Target, a DUF190 domain-containing protein: MKVETQGVLLRMFIGESDQYRGMPLYHAIVLKIRELGMSGATVLRGVEGFGAHSRIHTANILRLSQDLPIVIEVIDTEERIRRLVEYLDRMVPEGLLMTVEGVRIIRYARTPGEGKGTPGQEKG

Starting binder, a 126-residue nanobody: DVQLVESGGGLVQAGGSLRVSCAASGRTPSINAMGWFRQAPGKEREFVAAIQWILGITYYADSVKGRFTISRDSAKNTVYLQMNSLKPEDTAVYYCAAGEGPFLKRKPIERFYDYWGQGTQVTVSS

Computed backbone of the complex, before any changes:
Amino acid sequence: MKVETQGVLLRMFIGESDQYRGMPLYHAIVLKIRELGMSGATVLRGVEGFGAHSRIHTANILRLSQDLPIVIEVIDTEERIRRLVEYLDRMVPEGLLMTVEGVRIIRYARTPGEGKGTPGQEKG
Amino acid sequence: DVQLVESGGGLVQAGGSLRVSCAASGRTPSINAMGWFRQAPGKEREFVAAIQWILGITYYADSVKGRFTISRDSAKNTVYLQMNSLKPEDTAVYYCAAGEGPFLKRKPIERFYDYWGQGTQVTVSS
């Protein structure tokens, strides 16, 4: 059974050497996402990139161009993503480059009786 | 493309209030943020307020916090700026802007706004 819901994709763009209280910022953000009980997060490490320094006049964008880029992706409900972004304001007071997109979330529920752990395991 | 049309500017006495609005038309589903910038004669254009379209999160320049409120009507693709406790130094042309690209959560940069309105004059008299 296919279940479709509306959600939000958040992407966060940071440098691999960015720090938060003695740990890599990307790790701190993943830990916060987990603490908030969100659906999950994926950390992507870029193999090459450049910042928009020559095209952008802010110091925050310059830091993205100085390191290999790290992209953190989170897909969740609008409400949970909003809470995360508000937390990020406190973690990164200088600002964090992000993109926000509306997405349809498609999940396939197991057929009843398939496998031993199936009943009540997945809900649409 | 996106077209932006501002309205609601005018003359108001110091201490008064005014609401400006900006209606977006065209390919509006691609907009991630809308906001307001202003430019006084002889000065550079400065950020006033912005709203992230999907999440509804708002940001304000320090000079207007507590006095100005940005809001949106998603059904009408319209953003509003309620300006209270107006001062003569708020006199400027107010520009609506909309962006499809990345969004800095603290302070939107002009480069991230792809579309701009013609501006609406707000004049605050003593």
């Amino acid at each position: 059974m296919k279940v479709e819901t509306q959600g939000v994709l958040l992407r966060m763009f940071i440098g691999e050497s960015d720090q938060y209280r003695g740990m890599p910022l990307y790790h701190a953000i993943v830990l916060k996402i987990r603490e908030l009980g969100m659906s999950g997060a994926t950390v992507l490490r870029g193999v090459e990139g450049f910042g928009a320094h020559s095209r952008i006049h802010t110091a925050n964008i310059l830091r993205l161009s100085q390191d290999l880029p790290i992209v953190i992706e989170v897909i969740d409900t609008e409400e949970r993503i909003r809470r995360l972004v508000e937390y990020l304001d406190r973690m990164v007071p200088e600002g964090l480059l992000m993109t926000v997109e509306g997405v349809r979330i498609i999940r396939y529920a197991r057929t009843p009786g398939e496998g031993k752990g199936t009943p009540g395991q997945e809900k649409g | 493309d996106v077209q932006l049309v501002e309205s609601g500017g005018g003359l108001v006495q110091a201490g008064g209030s005014l609401r400006v609005s900006c209606a977006a038309s065209g390919r509006t589903p691609s907009i991630n943020a809308m906001g307001w910038f202003r430019q006084a004669p002889g000065k550079e254009r400065e950020f006033v307020a912005a709203i992230q379209w999907i999440l509804g999160i708002t940001y304000y320049a320090d000079s207007v916090k507590g006095r100005f409120t940005i809001s949106r009507d998603s059904a009408k693709n319209t953003v509003y700026l309620q300006m209270n406790s107006l001062k003569p130094e708020d006199t400027a042309v107010y520009y609506c802007a909309a962006g499809e690209g990345p969004f800095l959560k603290r302070k939107p940069i002009e480069r991230f706004y792809d579309y701009w309105g013609q501006g609406t004059q707000v004049t605050v008299s003593s």

The site comprises a target helix (E78 to D89), a loop (P93 to G95), the following strand (L96 to G102) and nearby V8. At the start, the binder's CDR2 rests on the helix and target V100, while CDR3 lies along the strand and reaches the loop and target D89. Numbering is sequential along each chain, not by an antibody scheme.

All structures and binding changes here are computational predictions, not observations. Each step mutates the parent, the best design so far.

## Step 1: positions 30, 101 and 102

S30→T, G101→A and P102→I together are expected to help, and give the new parent. Binder A101 and I102 only graze the target strand around L97 and M98, and T30 makes no stable contact. Binder N32 gains a hydrogen bond to the target V100 backbone, while F103, K105 and R106 lose polar links. Replacing a glycine and a proline may reshape CDR3, but no mutation can be credited alone.

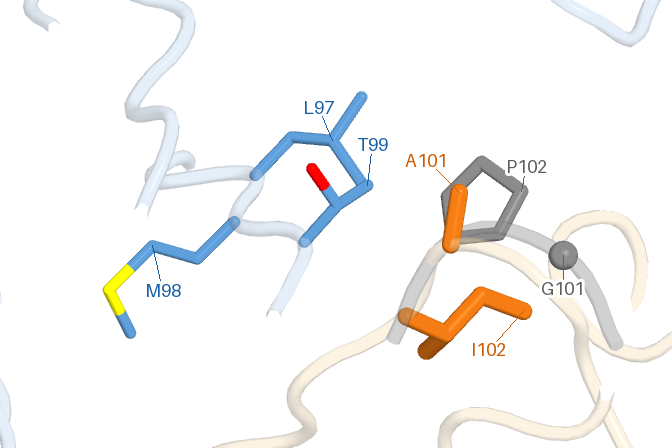
P102→I and G101→A beside target L97, M98 and T99, with old side chains gray, new ones orange and target residues blue. In every panel, a dashed line is a polar contact in that particular model; the text follows the consensus of the predictions, so the two can differ.

## Step 2: positions 54, 105 and 111

I54→G, K105→G and R111→I are predicted to be very harmful, so the parent stays. The variant cannot be placed reliably. In the parent, I54 covers target V100 and E101, K105 brushes the target loop, and R111 meets target H53. Losing the hydrophobic cover at 54 is one possible cause.

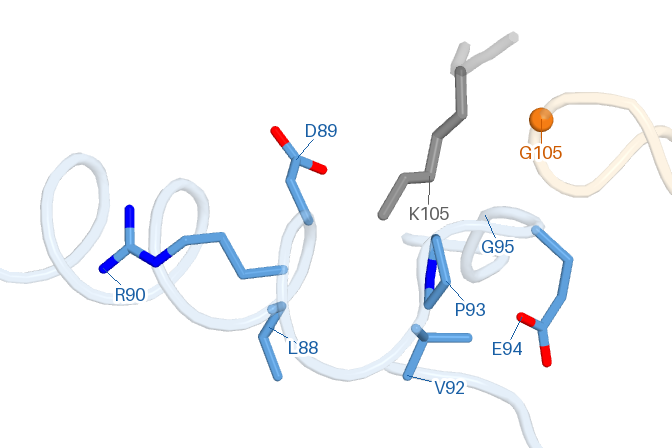
K105→G near target D89, P93, E94 and G95.

## Step 3: positions 32 and 101

N32→Q with A101→F is predicted to be harmless but no improvement, and is not kept. Glutamine, also an amide, preserves the hydrogen bond to the target V100 backbone. F101 lies against target L97 and T99, which alanine only grazes, without evident benefit.

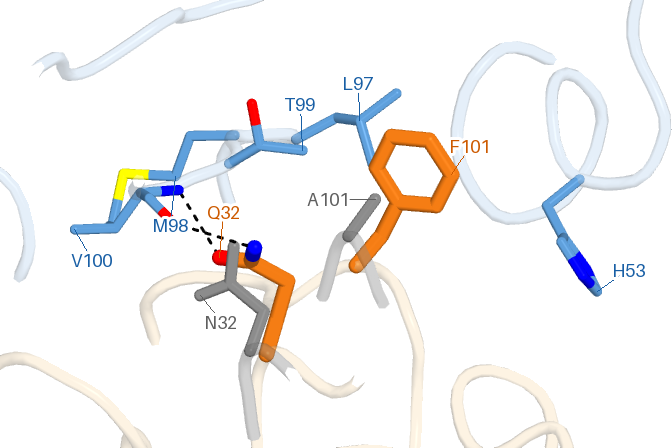
N32→Q and A101→F with target L97, M98, T99 and V100.

## Step 4: positions 54, 55 and 105

I54→Y, L55→E and K105→A are expected to hurt badly and are dropped. No dependable binding geometry emerges. The parent's L55 sits on target I81 and V100, next to I54, and a charged glutamate probably suits that oily patch poorly, though the other mutations may contribute.

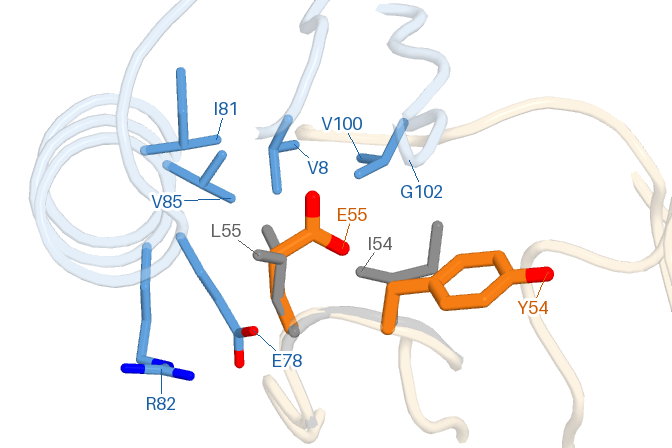
L55→E and I54→Y laid onto the parent's pose, near target V8, I81, R82 and V100.

## Step 5: positions 108 and 110

The pair P108→S and E110→P is predicted to be helpful and is carried forward. Neither position holds a contact before or after. Elsewhere, binder L104 gains target L96, K105 gains target G95, and R106 hydrogen-bonds to the target E94 backbone, while I54 loses target E101. Moving the proline may let CDR3 settle more favorably.

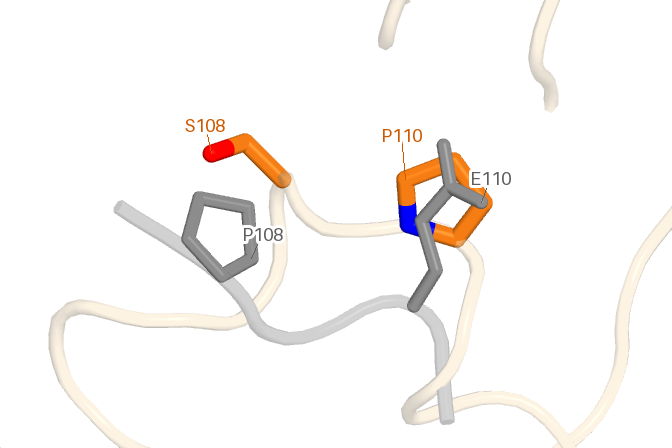
P108→S and E110→P, with no target residue close enough to draw.

## Step 6: positions 103 and 106

F103→R and R106→K are expected to make little difference, leaving the parent unchanged. R103 keeps phenylalanine's contact with target L97 but not those with target R55 and A59. K106 gives up the hydrogen bond to the target E94 backbone. These contacts appear dispensable, or are offset as binder I57 reaches target E86.

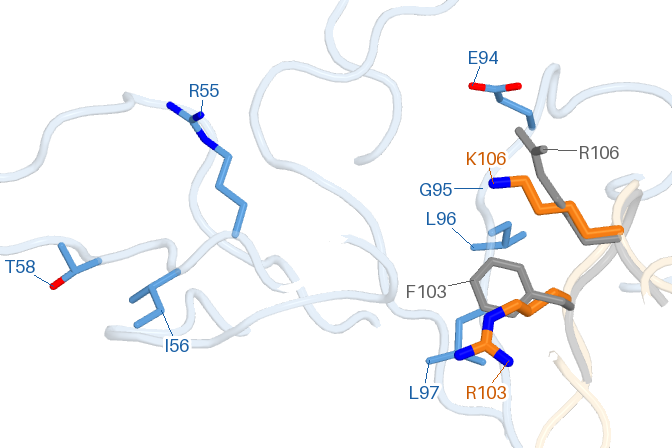
F103→R and R106→K near target R55, E94 and L97.

## Step 7: positions 52, 54 and 102

Q52→F, I54→M and I102→L are expected to hurt and are set aside. Position 52 trades target V100 for V85, the longer M54 spreads from target V100 to V8, E101 and G102, and L102 keeps the backbone hydrogen bond with target M98. Binder Y59 also gains a hydrogen bond to target D89. These fuller contacts do not explain the setback.

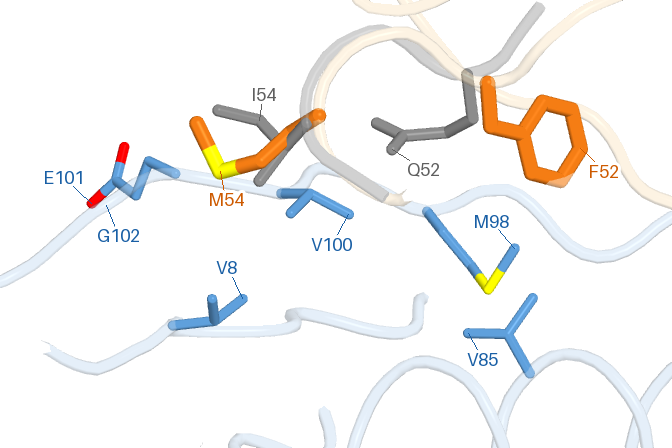
I54→M and Q52→F with target V8, V85, V100 and E101.

## Step 8: positions 32, 52 and 55

N32→I, Q52→K and L55→Q are predicted to be severely harmful, and the parent stands. The variant's placement is uncertain. Isoleucine lacks the amide that bonds to the target V100 backbone, lysine brings charge beside that valine, and glutamine replaces a leucine nestled among target I81, R82, V85 and V100. Any of these could be responsible.

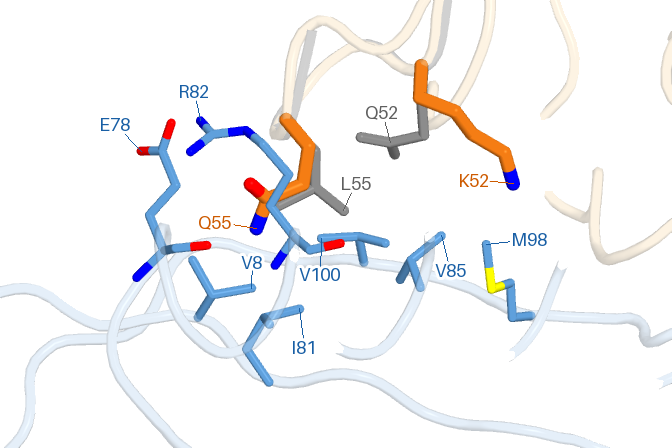
L55→Q and Q52→K laid onto the parent's pose, near target I81, V85 and V100.

## Step 9: positions 52, 103 and 106

Q52→L, F103→R and R106→K are expected to help, and all enter the parent. The latter two are neutral on the same parent in step 6, so Q52→L makes the difference in this combination. Leucine leaves target V100 and only skims V85, while binder I54 regains target E101 and Y59 bonds to target D89. A moderately sized nonpolar residue may let CDR2 sit better.

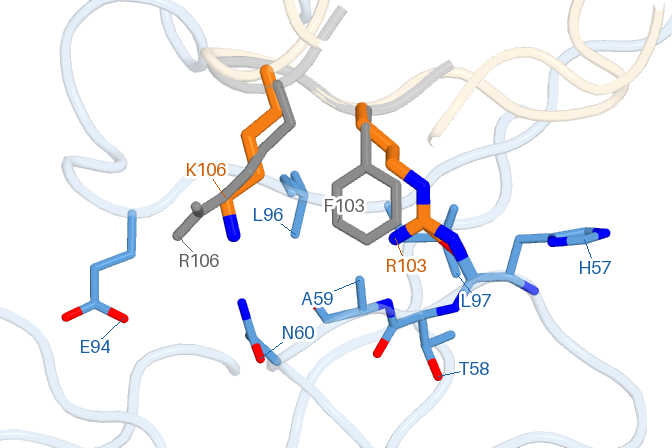
F103→R and R106→K near target E94, L96 and L97.

## Step 10: positions 33, 100, 105 and 109

A33→V, E100→T, K105→G and I109→L are predicted to be helpful and are adopted. Binder positions 33 and 109 stay out of contact, and 100 still just brushes target T99. G105 gives up lysine's hydrogen bond to the target D89 backbone, but binder L104 now reaches target V85. Glycine's flexibility may help seat its neighbor, although the four mutations are not separated.

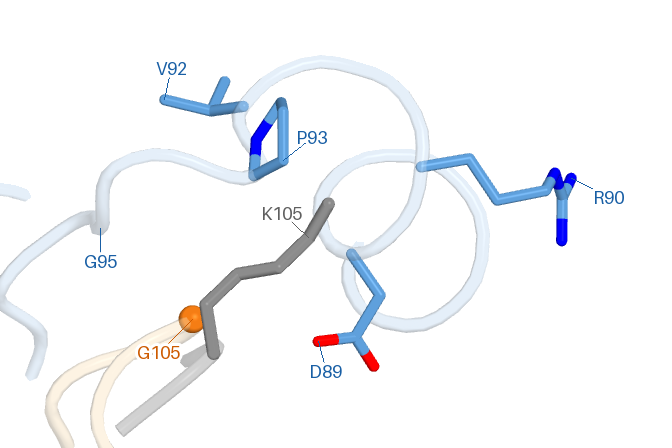
K105→G beside target D89, P93 and G95.

## Step 11: positions 103, 104 and 114

R103→D, L104→K and D114→W are expected to hurt greatly, so none is retained. The parent's L104 fits between helix and strand, against target V85, L88, D89, L96 and M98. Lysine forms a salt bridge with target D89 but loses V85 and L88, probably a poor trade in a hydrophobic groove. D103 has little hold on target L97, W114 makes no lasting contact, and binder K107 loses its salt bridge to target D89.

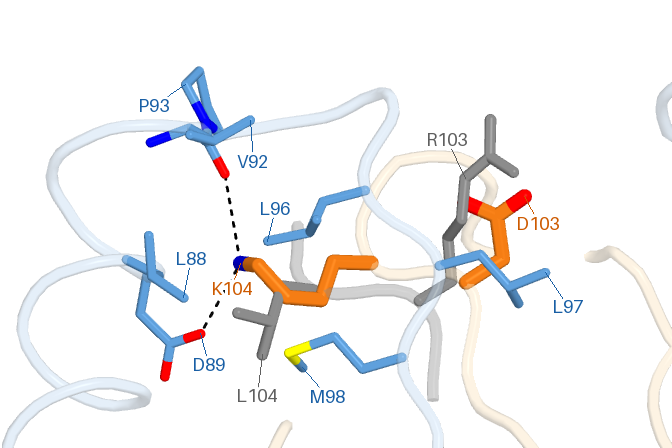
L104→K and R103→D with target L88, D89, L96, L97 and M98.

## Step 12: positions 104 and 105

L104→R with G105→R is predicted to be harmful and is discarded. R104 leaves the groove for target E94, giving up leucine's backbone hydrogen bonds to target G95 and L96. R105 takes over from binder K107 in pairing with target D89, which apparently cannot make up for the vacated groove.

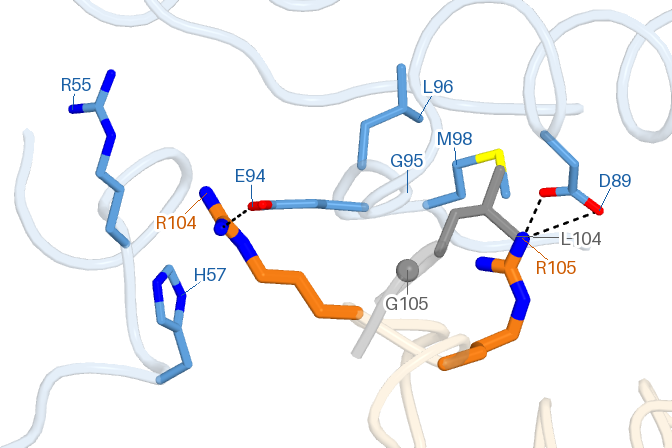
L104→R and G105→R near target D89, E94 and L96, with the old binder laid onto the new pose.

## Step 13: positions 54, 105 and 114

I54→L, G105→F and D114→Y are expected to hurt substantially, and the parent remains. L54 adds target V8, F105 leans on target P93 and E94, and Y114 stays clear. Meanwhile binder L55, I57 and L104 lose target R82, E86 and V85, respectively, suggesting a shift away from the helix.

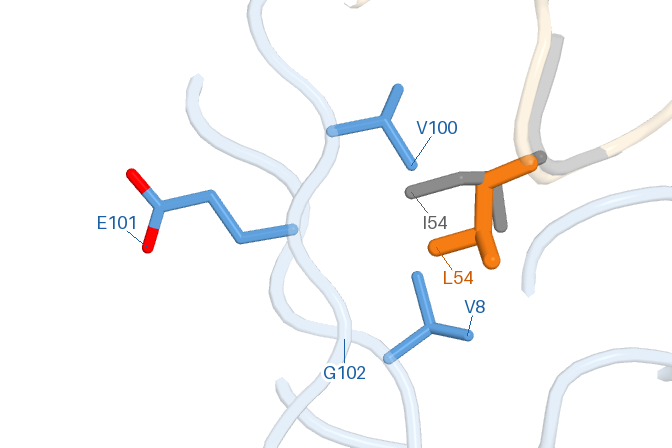
I54→L beside target V8, V100, E101 and G102.

## Step 14: positions 106 and 107

K106→F and K107→F are predicted to be harmless, without gain, and are not carried forward. F106 rests more fully on target E94 and G95, while F107 loses the salt bridge to target D89. Either the changes cancel or neither matters much.

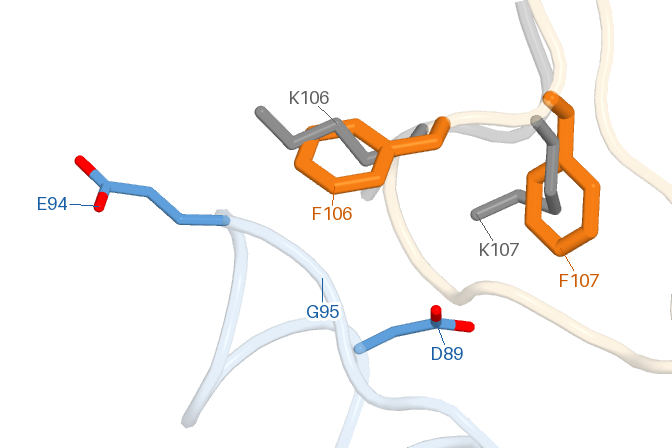
K106→F and K107→F near target D89, E94 and G95.

## Step 15: positions 107 and 112

K107→L plus F112→S is expected to help, and becomes the parent. The salt bridge to target D89 disappears, and neither new residue has a persistent contact. The contacts leave the gain unexplained, but that bridge looks unnecessary.

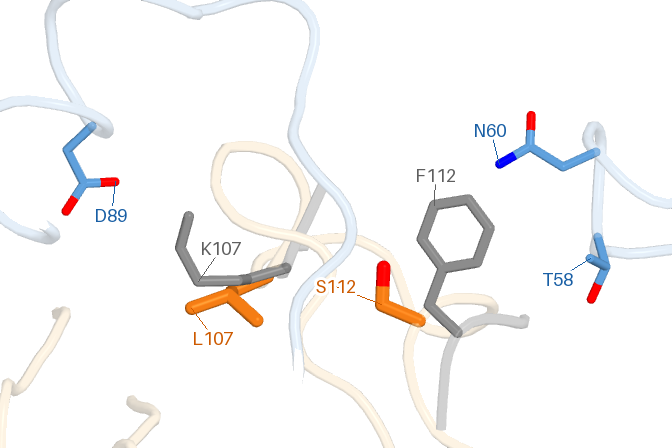
K107→L and F112→S with target T58, N60 and D89.

## Step 16: positions 102 and 104

I102→V and L104→F are predicted to be strongly harmful and are left out. V102 keeps its packing and backbone bond with target M98, and F104 meets the same groove residues as leucine. Contacts offer no explanation, though the ring may fit poorly or the shorter valine may pack less well.

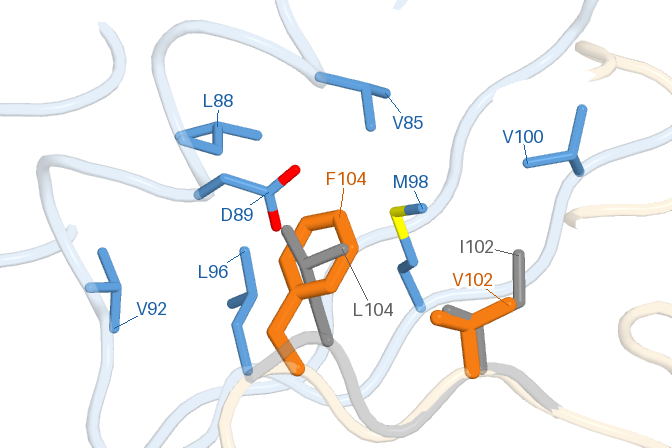
L104→F and I102→V with target V85, L88, L96 and M98.

## Step 17: positions 32 and 59

N32→P and Y59→L are expected to hurt heavily, so the parent is kept. Proline loses the hydrogen bond to the target V100 backbone. Leucine, lacking tyrosine's hydroxyl, loses the bond to target D89 and scarcely reaches it. Both losses are plausible causes, and their shares are unknown.

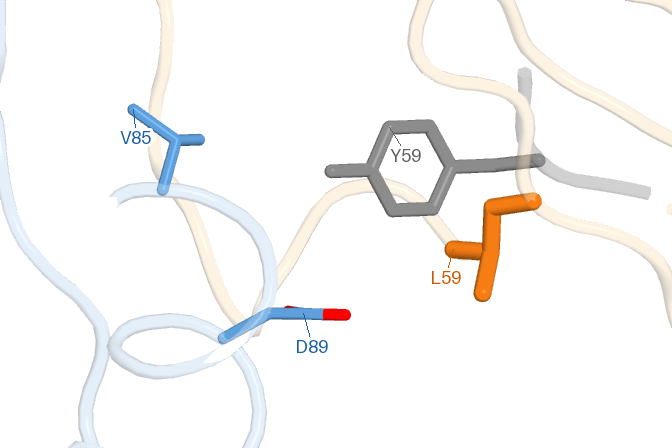
Y59→L near target V85 and D89.

## Step 18: positions 52, 54, 105 and 114

L52→T, I54→L, G105→L and D114→E are predicted to be very harmful and are not adopted. T52 loses touch with target V85, L54 adds target E78, L105 presses on target V92, P93 and G95, and E114 remains out of contact. As in step 13, binder L104 loses target V85. Both steps combine I54→L, a bulky residue at 105 and a change at 114, so the cause stays unresolved.

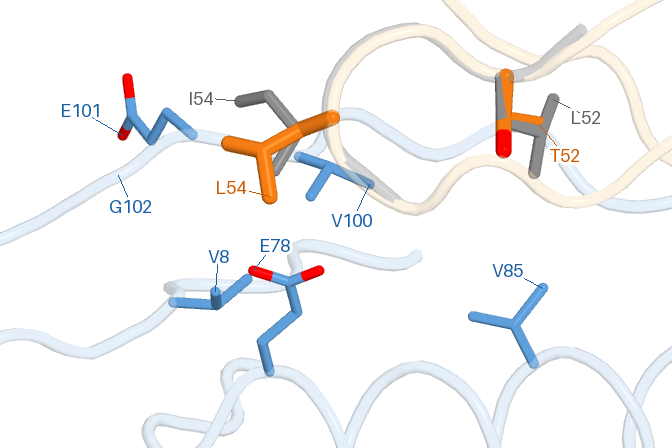
I54→L and L52→T near target E78, V85, V100 and E101.

## The resulting design

The best design comes from step 15 and carries the mutations of steps 1, 5, 9, 10 and 15. Its modelled interface is confident, and it is predicted to be a large improvement on the start.

Final sequence: DVQLVESGGGLVQAGGSLRVSCAASGRTPTINVMGWFRQAPGKEREFVAAILWILGITYYADSVKGRFTISRDSAKNTVYLQMNSLKPEDTAVYYCAAGTAIRLGKLSLPRSYDYWGQGTQVTVSS

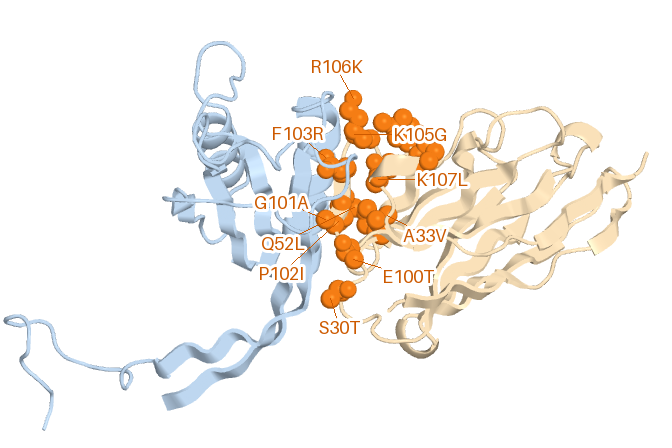
The whole final complex, with the target pale blue, the binder pale orange and side chains that differ from the start as orange spheres.

## What this target wants

The predictions favor aliphatic side chains on the hydrophobic surface between the target's helix and strand. Binder L104 fills the groove at target V85, L88, L96 and M98. In CDR2, I54 and L55 cover target V100, L55 and I57 lie on the helix, and leucine is preferred to glutamine at 52.

Hydrogen bonds frame this core. Binder I102 and L104 pair with the target backbone at M98 and L96, an amide at 32 reaches the target V100 backbone, and Y59 bonds to target D89. Position 103 accepts phenylalanine or arginine against target L97, and glycine at 105 is compatible with a well-seated L104.

The predictions argue against charge or an aromatic ring at 104, polar residues at 55, bulk in place of G105, replacing I54, and removing the hydrogen-bonding groups at 32 and 59 together, although each is tested only alongside other mutations. Salt bridges to target D89 appear optional and are not worth a loss of hydrophobic fit.